The target was the regulatory protein RecX from Micrococcaceae.

Target sequence: MLLRQLTASDKTAKQLKDKLIEKECPEDIAEEVIERYAEINLVDDERFAKSWTVARARSKGLARGAIKHELRSKGIDDELVAEALEQIDDEAEEQRARELVRVKLRPESMGVDRDRALRRLVGMLGRKGYNGSMAFKVAREEWNDRFGA

Starting binder sequence: MKEEVEKIIEKAKKAKENYGDHDAQFDIADDFHDLIDDVGDFADEEANKRLKALGKELEEIDPAKPSDEAYDKLIRVGYKLKEVIEEVEKSQ

Predicted starting complex, target first:
Amino acid sequence: MLLRQLTASDKTAKQLKDKLIEKECPEDIAEEVIERYAEINLVDDERFAKSWTVARARSKGLARGAIKHELRSKGIDDELVAEALEQIDDEAEEQRARELVRVKLRPESMGVDRDRALRRLVGMLGRKGYNGSMAFKVAREEWNDRFGA
Amino acid sequence: MKEEVEKIIEKAKKAKENYGDHDAQFDIADDFHDLIDDVGDFADEEANKRLKALGKELEEIDPAKPSDEAYDKLIRVGYKLKEVIEEVEKSQ
């Protein structure tokens, strides 16, 4: 029980293999160890990808594009990445983008050129993985709601 | 904003002591990018040129492989950003 909780919450197969190789474990032995860990659920990339996706969207407001990049950098297979991203609700993702923009729109923002401010908001959303059309829509709408007539 | 950059720098220093966590590098780089965006709204043309250069330095740090060098670069970016923030706040 405890071992499964520790492993399922901590590392991907690639991360554990890389750690073993860093400690000079022969690659073929490292692969065997990872296979054995997978057999007893000490390593579970599918569960990792699903948990990671939910946690990153919630904690940092990341959209699919950024979460996909993070999962791939951790060595998760593309099929498992796609399955994990299916958990993301489009309406909830747009709402998170709106919340990110609202935090950035401060009273001091009124003194800044509107077009420049919108470009910065779109850039911020782009770094967080939102597509350009939604980023522009959200930035415009939230600006107009906050500072429009 | 000065207090925010100091918090991110301390986060990077703590992460360096126990590095091996790819998540910390992603989060710290993202936090610096967010703060650069915030500062840019209040910065003049010269300061924004410096902010753009810092953003490029952040993008050049490989987030997939933690190292003392990667964290040292993050910390260095943090101190450079602190200098820009102090100048921007002083000019207001």

All structures and binding outcomes described here were predicted by computation, and none was measured.

The variant D27Y+D34E was predicted to bind much more weakly than the starting design. Binder Asp27 had formed a salt bridge with target Arg56, and binder Asp34 had engaged target Lys128 and, through a backbone hydrogen bond, Lys104. No reliable complex emerged, so neither mutation could be singled out.

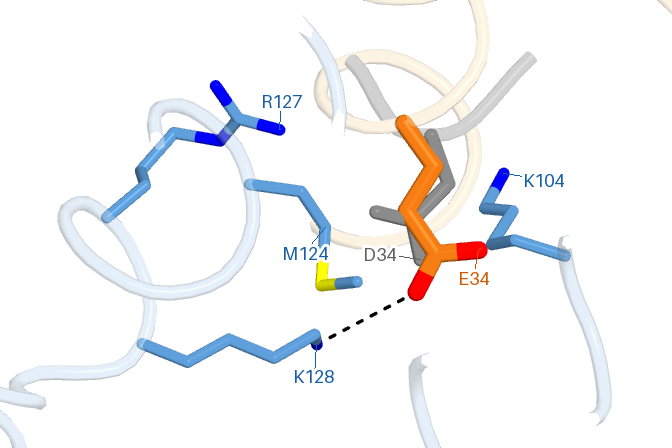
D34E beside target Lys104, Met124, Arg127 and Lys128, with the old side chain gray, the new one orange and target residues blue. Only one of the repeated predictions is pictured each time, with dashes for its possible hydrogen bonds; only those that persist from model to model count as bonds in the text.

D30W+N48D was favored by the calculation and became the incumbent. In the binder's second helix, Asp30 had paired with target Lys60 and Lys128. As the pose shifted, Trp30 packed against both lysines, Leu62, Ala66 and Arg127, and hydrogen-bonded to target Glu70. The broad indole ring probably suited the aliphatic stems of these basic residues. In the binder's third helix, Asp48 turned a hydrogen bond with target Arg120 into a salt bridge.

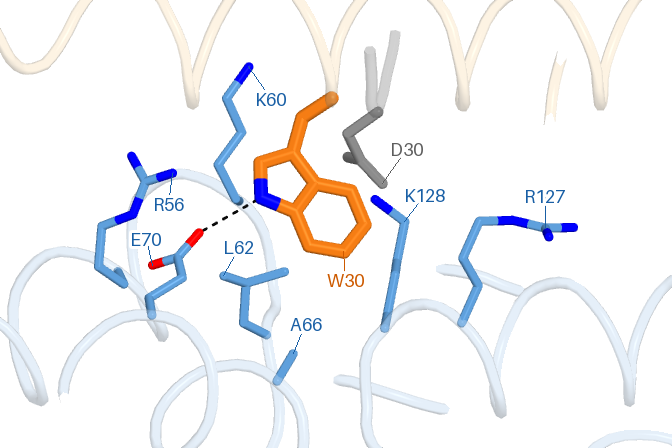
D30W among target Lys60, Leu62, Ala66, Glu70, Arg127 and Lys128.

W30D+P63A came out behind in the prediction. Binder Asp30 recovered its salt bridges but lost the contacts with target Leu62, Ala66, Glu70 and Arg127. Since binder Pro63 had only grazed the target, the lost ring was the likelier cause.

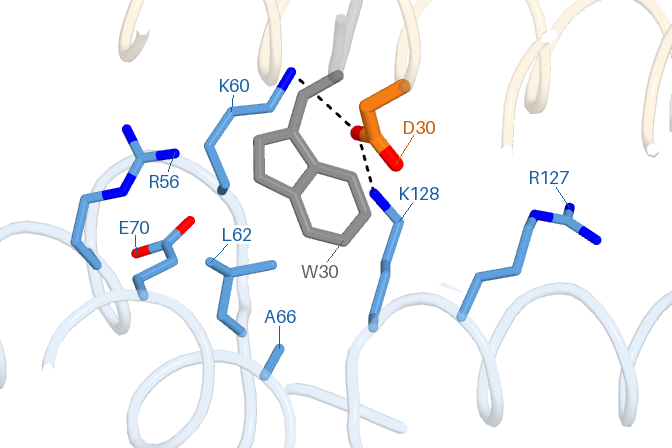
W30D beside target Lys60, Leu62, Glu70 and Lys128.

G20Y+D38E+E59Q was predicted to be tolerated, without displacing the incumbent. Binder Tyr20 reached from a loop to target Lys11 and Lys19, and the salt bridge from binder position 38 moved from target Lys104 to Arg106. Binder position 59 remained peripheral. The added contacts brought no evident gain.

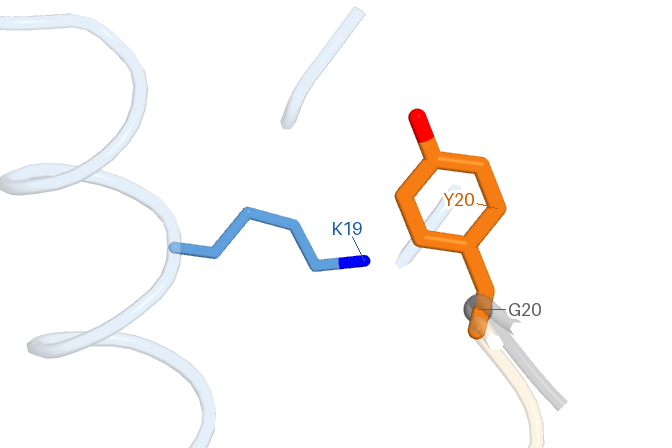
G20Y next to target Lys19.

D37P+F42L was expected to reduce affinity. Binder Pro37 still packed against target Met124 but lacked the aspartate's salt bridge to Arg127, and proline may also have strained the helix. Binder Leu42 lost the phenylalanine's faint contact with target Arg106.

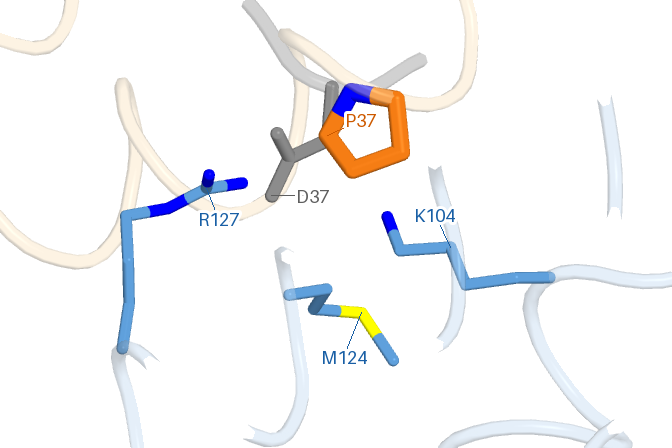
D37P near target Lys104, Met124 and Arg127.

With D38E+F42Y, predicted binding was essentially unchanged. Binder Glu38 gave up the salt bridge to target Lys104, while binder Tyr42 only brushed target Arg106 and Glu108, suggesting that this salt bridge was dispensable.

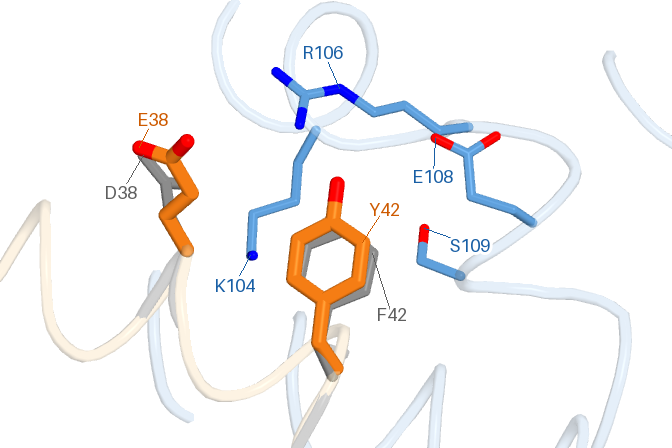
D38E+F42Y beside target Lys104, Arg106 and Glu108.

D38T+A43V was likewise neutral in the calculation. Binder Thr38 could not form a salt bridge with target Lys104, but binder Asp41 took up that role. Val43, in a binder loop, kept the backbone hydrogen bond to target Arg116.

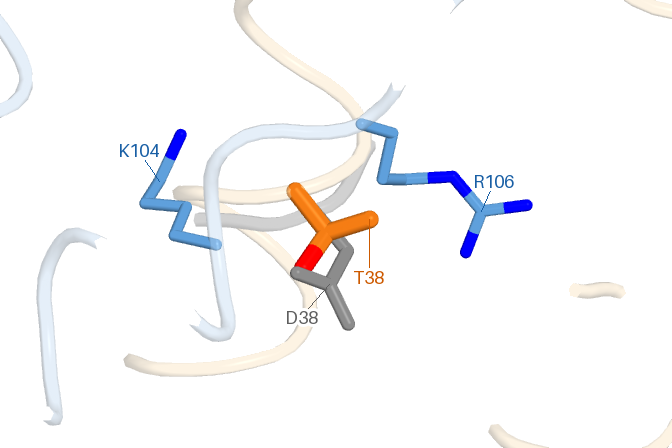
D38T near target Lys104 and Arg106.

I36V+D41L+E59D was predicted to bind much more tightly and became the new incumbent. Binder Asp41 had paired with target Arg106, whereas Leu41 packed among target Lys104, Ala117, Arg120 and Leu121 and made a backbone hydrogen bond to Ser109. Binder Asp37 also gained a salt bridge with target Arg120. Binder Val36 and Asp59 made only marginal contact, so filling a nonpolar recess with leucine was the most plausible explanation, although that mutation was not tested alone.

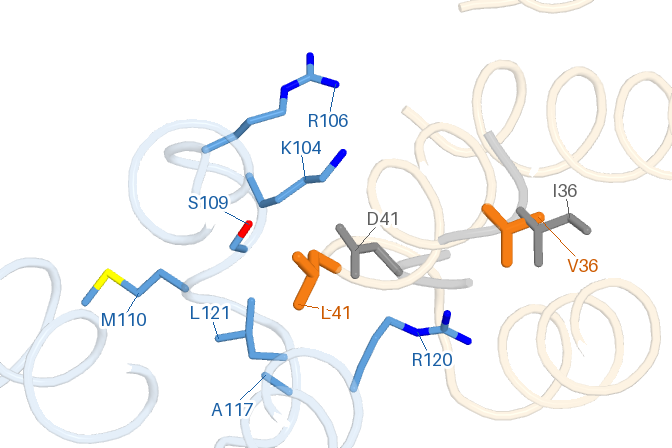
D41L+I36V with target Lys104, Ser109, Ala117, Arg120 and Leu121.

The calculation strongly disfavored D31E+D37E, although both mutations preserved charge. Binder Glu31 lost the salt bridge to target Lys60, while Glu37 kept the aspartate's contacts with target Arg120, Met124 and Arg127. Binder Leu41 lost its packing on target Arg120 and Leu121, so the longer side chains may have disturbed the fit nearby.

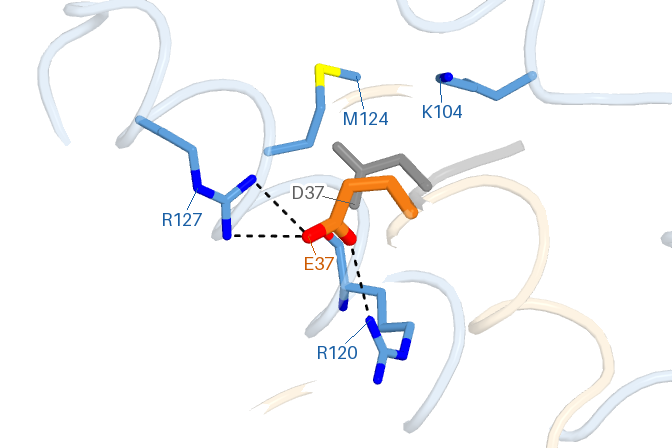
D37E beside target Arg120, Met124 and Arg127.

D23E+G40W fell far behind in the prediction. Binder Glu23 stayed against target Trp52 but lost the salt bridge to Lys74. Binder Trp40 packed on target Arg120, which the glycine had only skirted, while binder Asp37 and Leu41 lost their contacts with that arginine. The added bulk may have displaced more useful interactions.

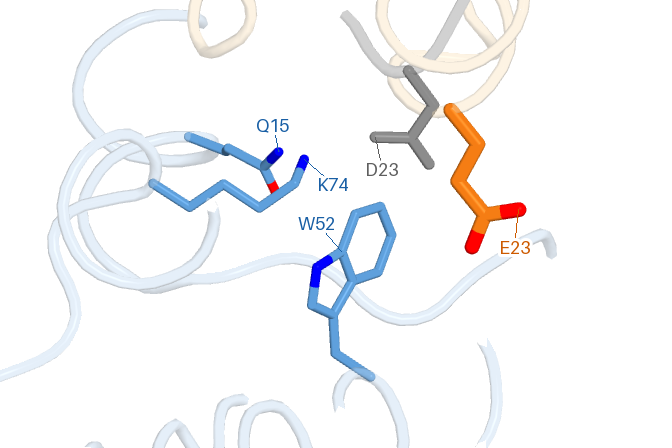
D23E near target Gln15, Trp52 and Lys74.

A29W+F42I was expected to enhance affinity and was carried forward. Binder Ala29 had made no lasting target contact, whereas Trp29 packed against target Arg127, a sensible partner because aromatic rings stack well on arginine. Binder Ile42 kept the phenylalanine's packing on target Arg106 and Glu108. The contacts pointed toward Trp29, but the contributions were not separated.

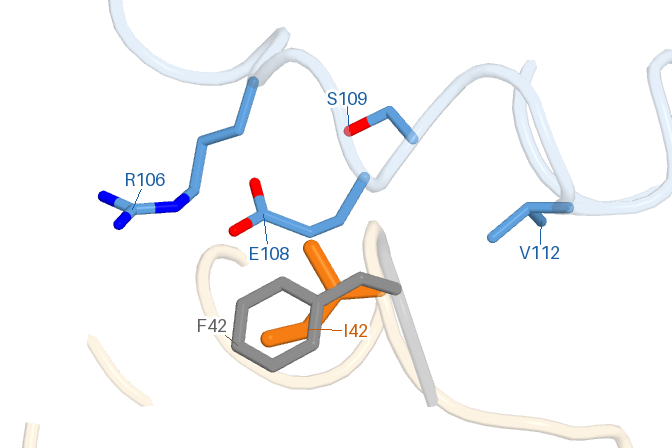
F42I beside target Arg106, Glu108 and Val112.

Weaker binding was predicted for W30L+L41D+I42F. The pose shifted, and binder Leu30 retained only target Arg127 from the tryptophan's partners. Binder Asp41 traded nonpolar packing for a salt bridge with target Arg120, and Phe42 made no sustained contact. Leucine seemed a poor substitute for the indole, though all three positions lost packing.

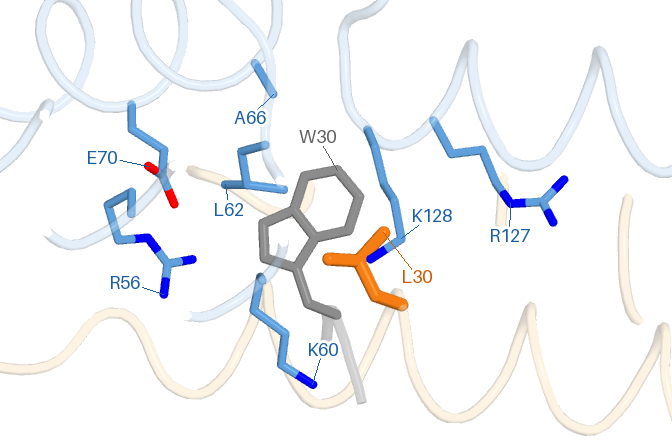
W30L among target Lys60, Leu62, Glu70, Arg127 and Lys128.

A43I+D48L+L51K was predicted to be severely damaging. Binder Leu48 lost the aspartate's salt bridges with target Arg116 and Arg120, and binder Lys51 brought a positive charge close to Arg120. Binder Ile43 packed on target Gly111 and Val112 but lost the backbone hydrogen bond to Arg116. Poorer charge complementarity around these arginines probably contributed.

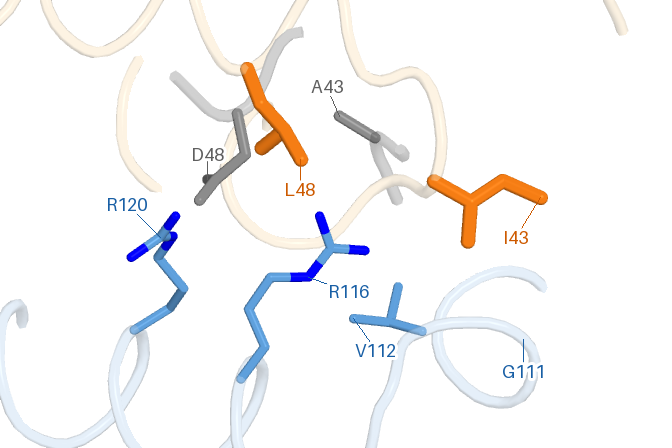
A43I+D48L with target Gly111, Val112, Arg116 and Arg120.

D27N+K52R came out level with the incumbent in the prediction. Binder Asn27 replaced the salt bridge to target Arg56 with a hydrogen bond, and binder Arg52, like the lysine, scarcely reached target Arg120. A short polar group appeared sufficient at position 27.

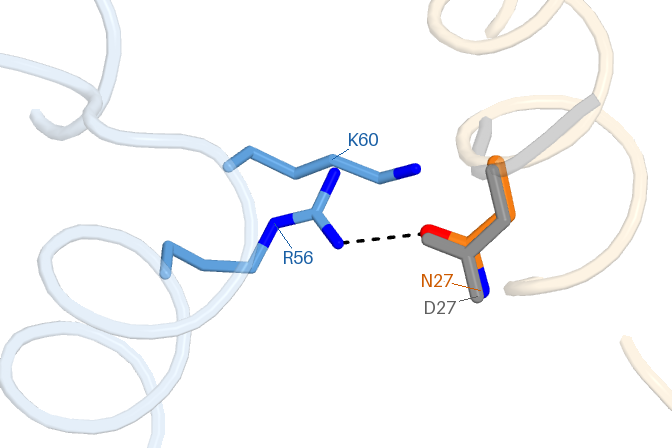
D27N next to target Arg56 and Lys60.

F26W+D27G+L41D was expected to reduce affinity sharply. Binder Trp26 kept the packing on target Glu70 and added His69, but Gly27 lost target Arg56 and Lys60 and may have loosened the helix. Binder Asp41 formed a salt bridge with target Lys104 while losing Ala117, Arg120 and Leu121, again consistent with a preference for nonpolar packing there.

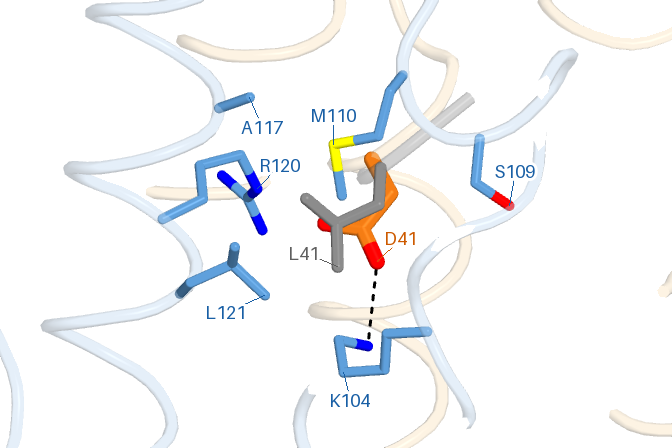
L41D among target Lys104, Ala117, Arg120 and Leu121.

F26T+W30T+L41E was also heavily disfavored by the calculation. Binder Thr26 and Thr30 hardly reached the target surface that the aromatic rings had covered, around Glu70 and Lys128. Binder Glu41 formed a salt bridge with target Arg120 but lost Lys104, Ala117 and Leu121. The new ion pair apparently could not offset so much lost packing.

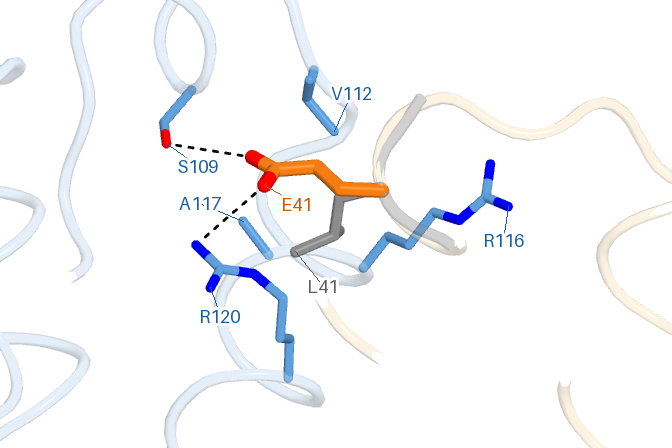
L41E near target Ser109, Val112 and Arg120, with the old binder laid onto the new pose.

D23S+D27E+L41R was predicted to bind far more weakly, and no dependable pose was obtained. Binder Ser23 lacked the charge that had paired with target Lys74, Glu27 lengthened the partner of target Arg56, and Arg41 put a cation where leucine had packed between target Lys104 and Arg120. Repulsion was plausible, but there were no contacts to confirm it.

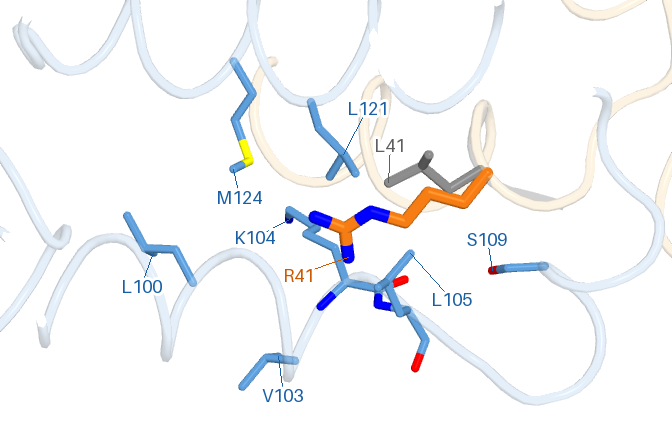
L41R near target Lys104, Leu105 and Leu121, with the variant laid onto the incumbent's pose.

The best design overall carried A29W+D30W+I36V+D41L+F42I+N48D+E59D. It had a confidently modelled interface and was predicted to bind much more tightly than the starting design.

Final binder sequence: MKEEVEKIIEKAKKAKENYGDHDAQFDIWWDFHDLVDDVGLIADEEADKRLKALGKELDEIDPAKPSDEAYDKLIRVGYKLKEVIEEVEKSQ

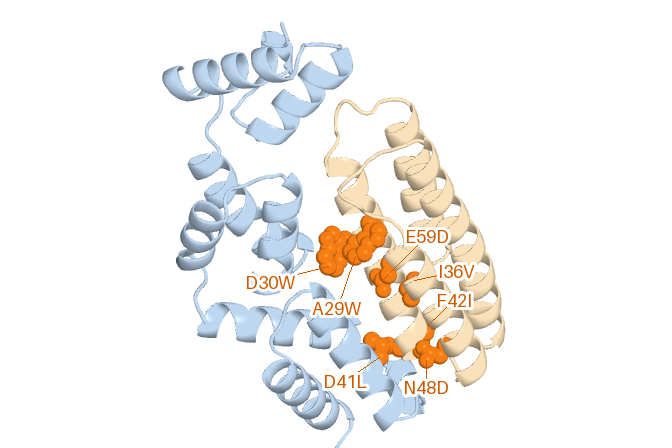
The final complex, with the target pale blue, the binder pale orange and side chains that differ from the start as orange spheres.

Taken together, the predictions favored an acidic binder helix with nonpolar anchors against the basic face of RecX. The main anchors were binder Trp30, between target Lys60, Leu62, Glu70, Arg127 and Lys128, and binder Leu41, against target Ala117, Leu121 and the stems of Lys104 and Arg120. Binder Phe26, Trp29 and Ile42 added packing on target Glu70, Arg127 and Arg106, respectively.

Around these anchors, the favored designs kept aspartates at binder positions 23 (facing target Lys74), 31 (Lys60), 34 (Lys128), 37 (Arg120 and Arg127) and 48 (Arg116 and Arg120). Binder position 27 accepted aspartate or asparagine opposite target Arg56, and position 38 was permissive. Because mutations were always combined, these preferences remained inferences. The calculations argued against smaller side chains at binder position 30, charge at 41, proline at 37, bulk at 40, a new cation near target Arg120, and lengthening aspartate to glutamate at interface positions other than 38.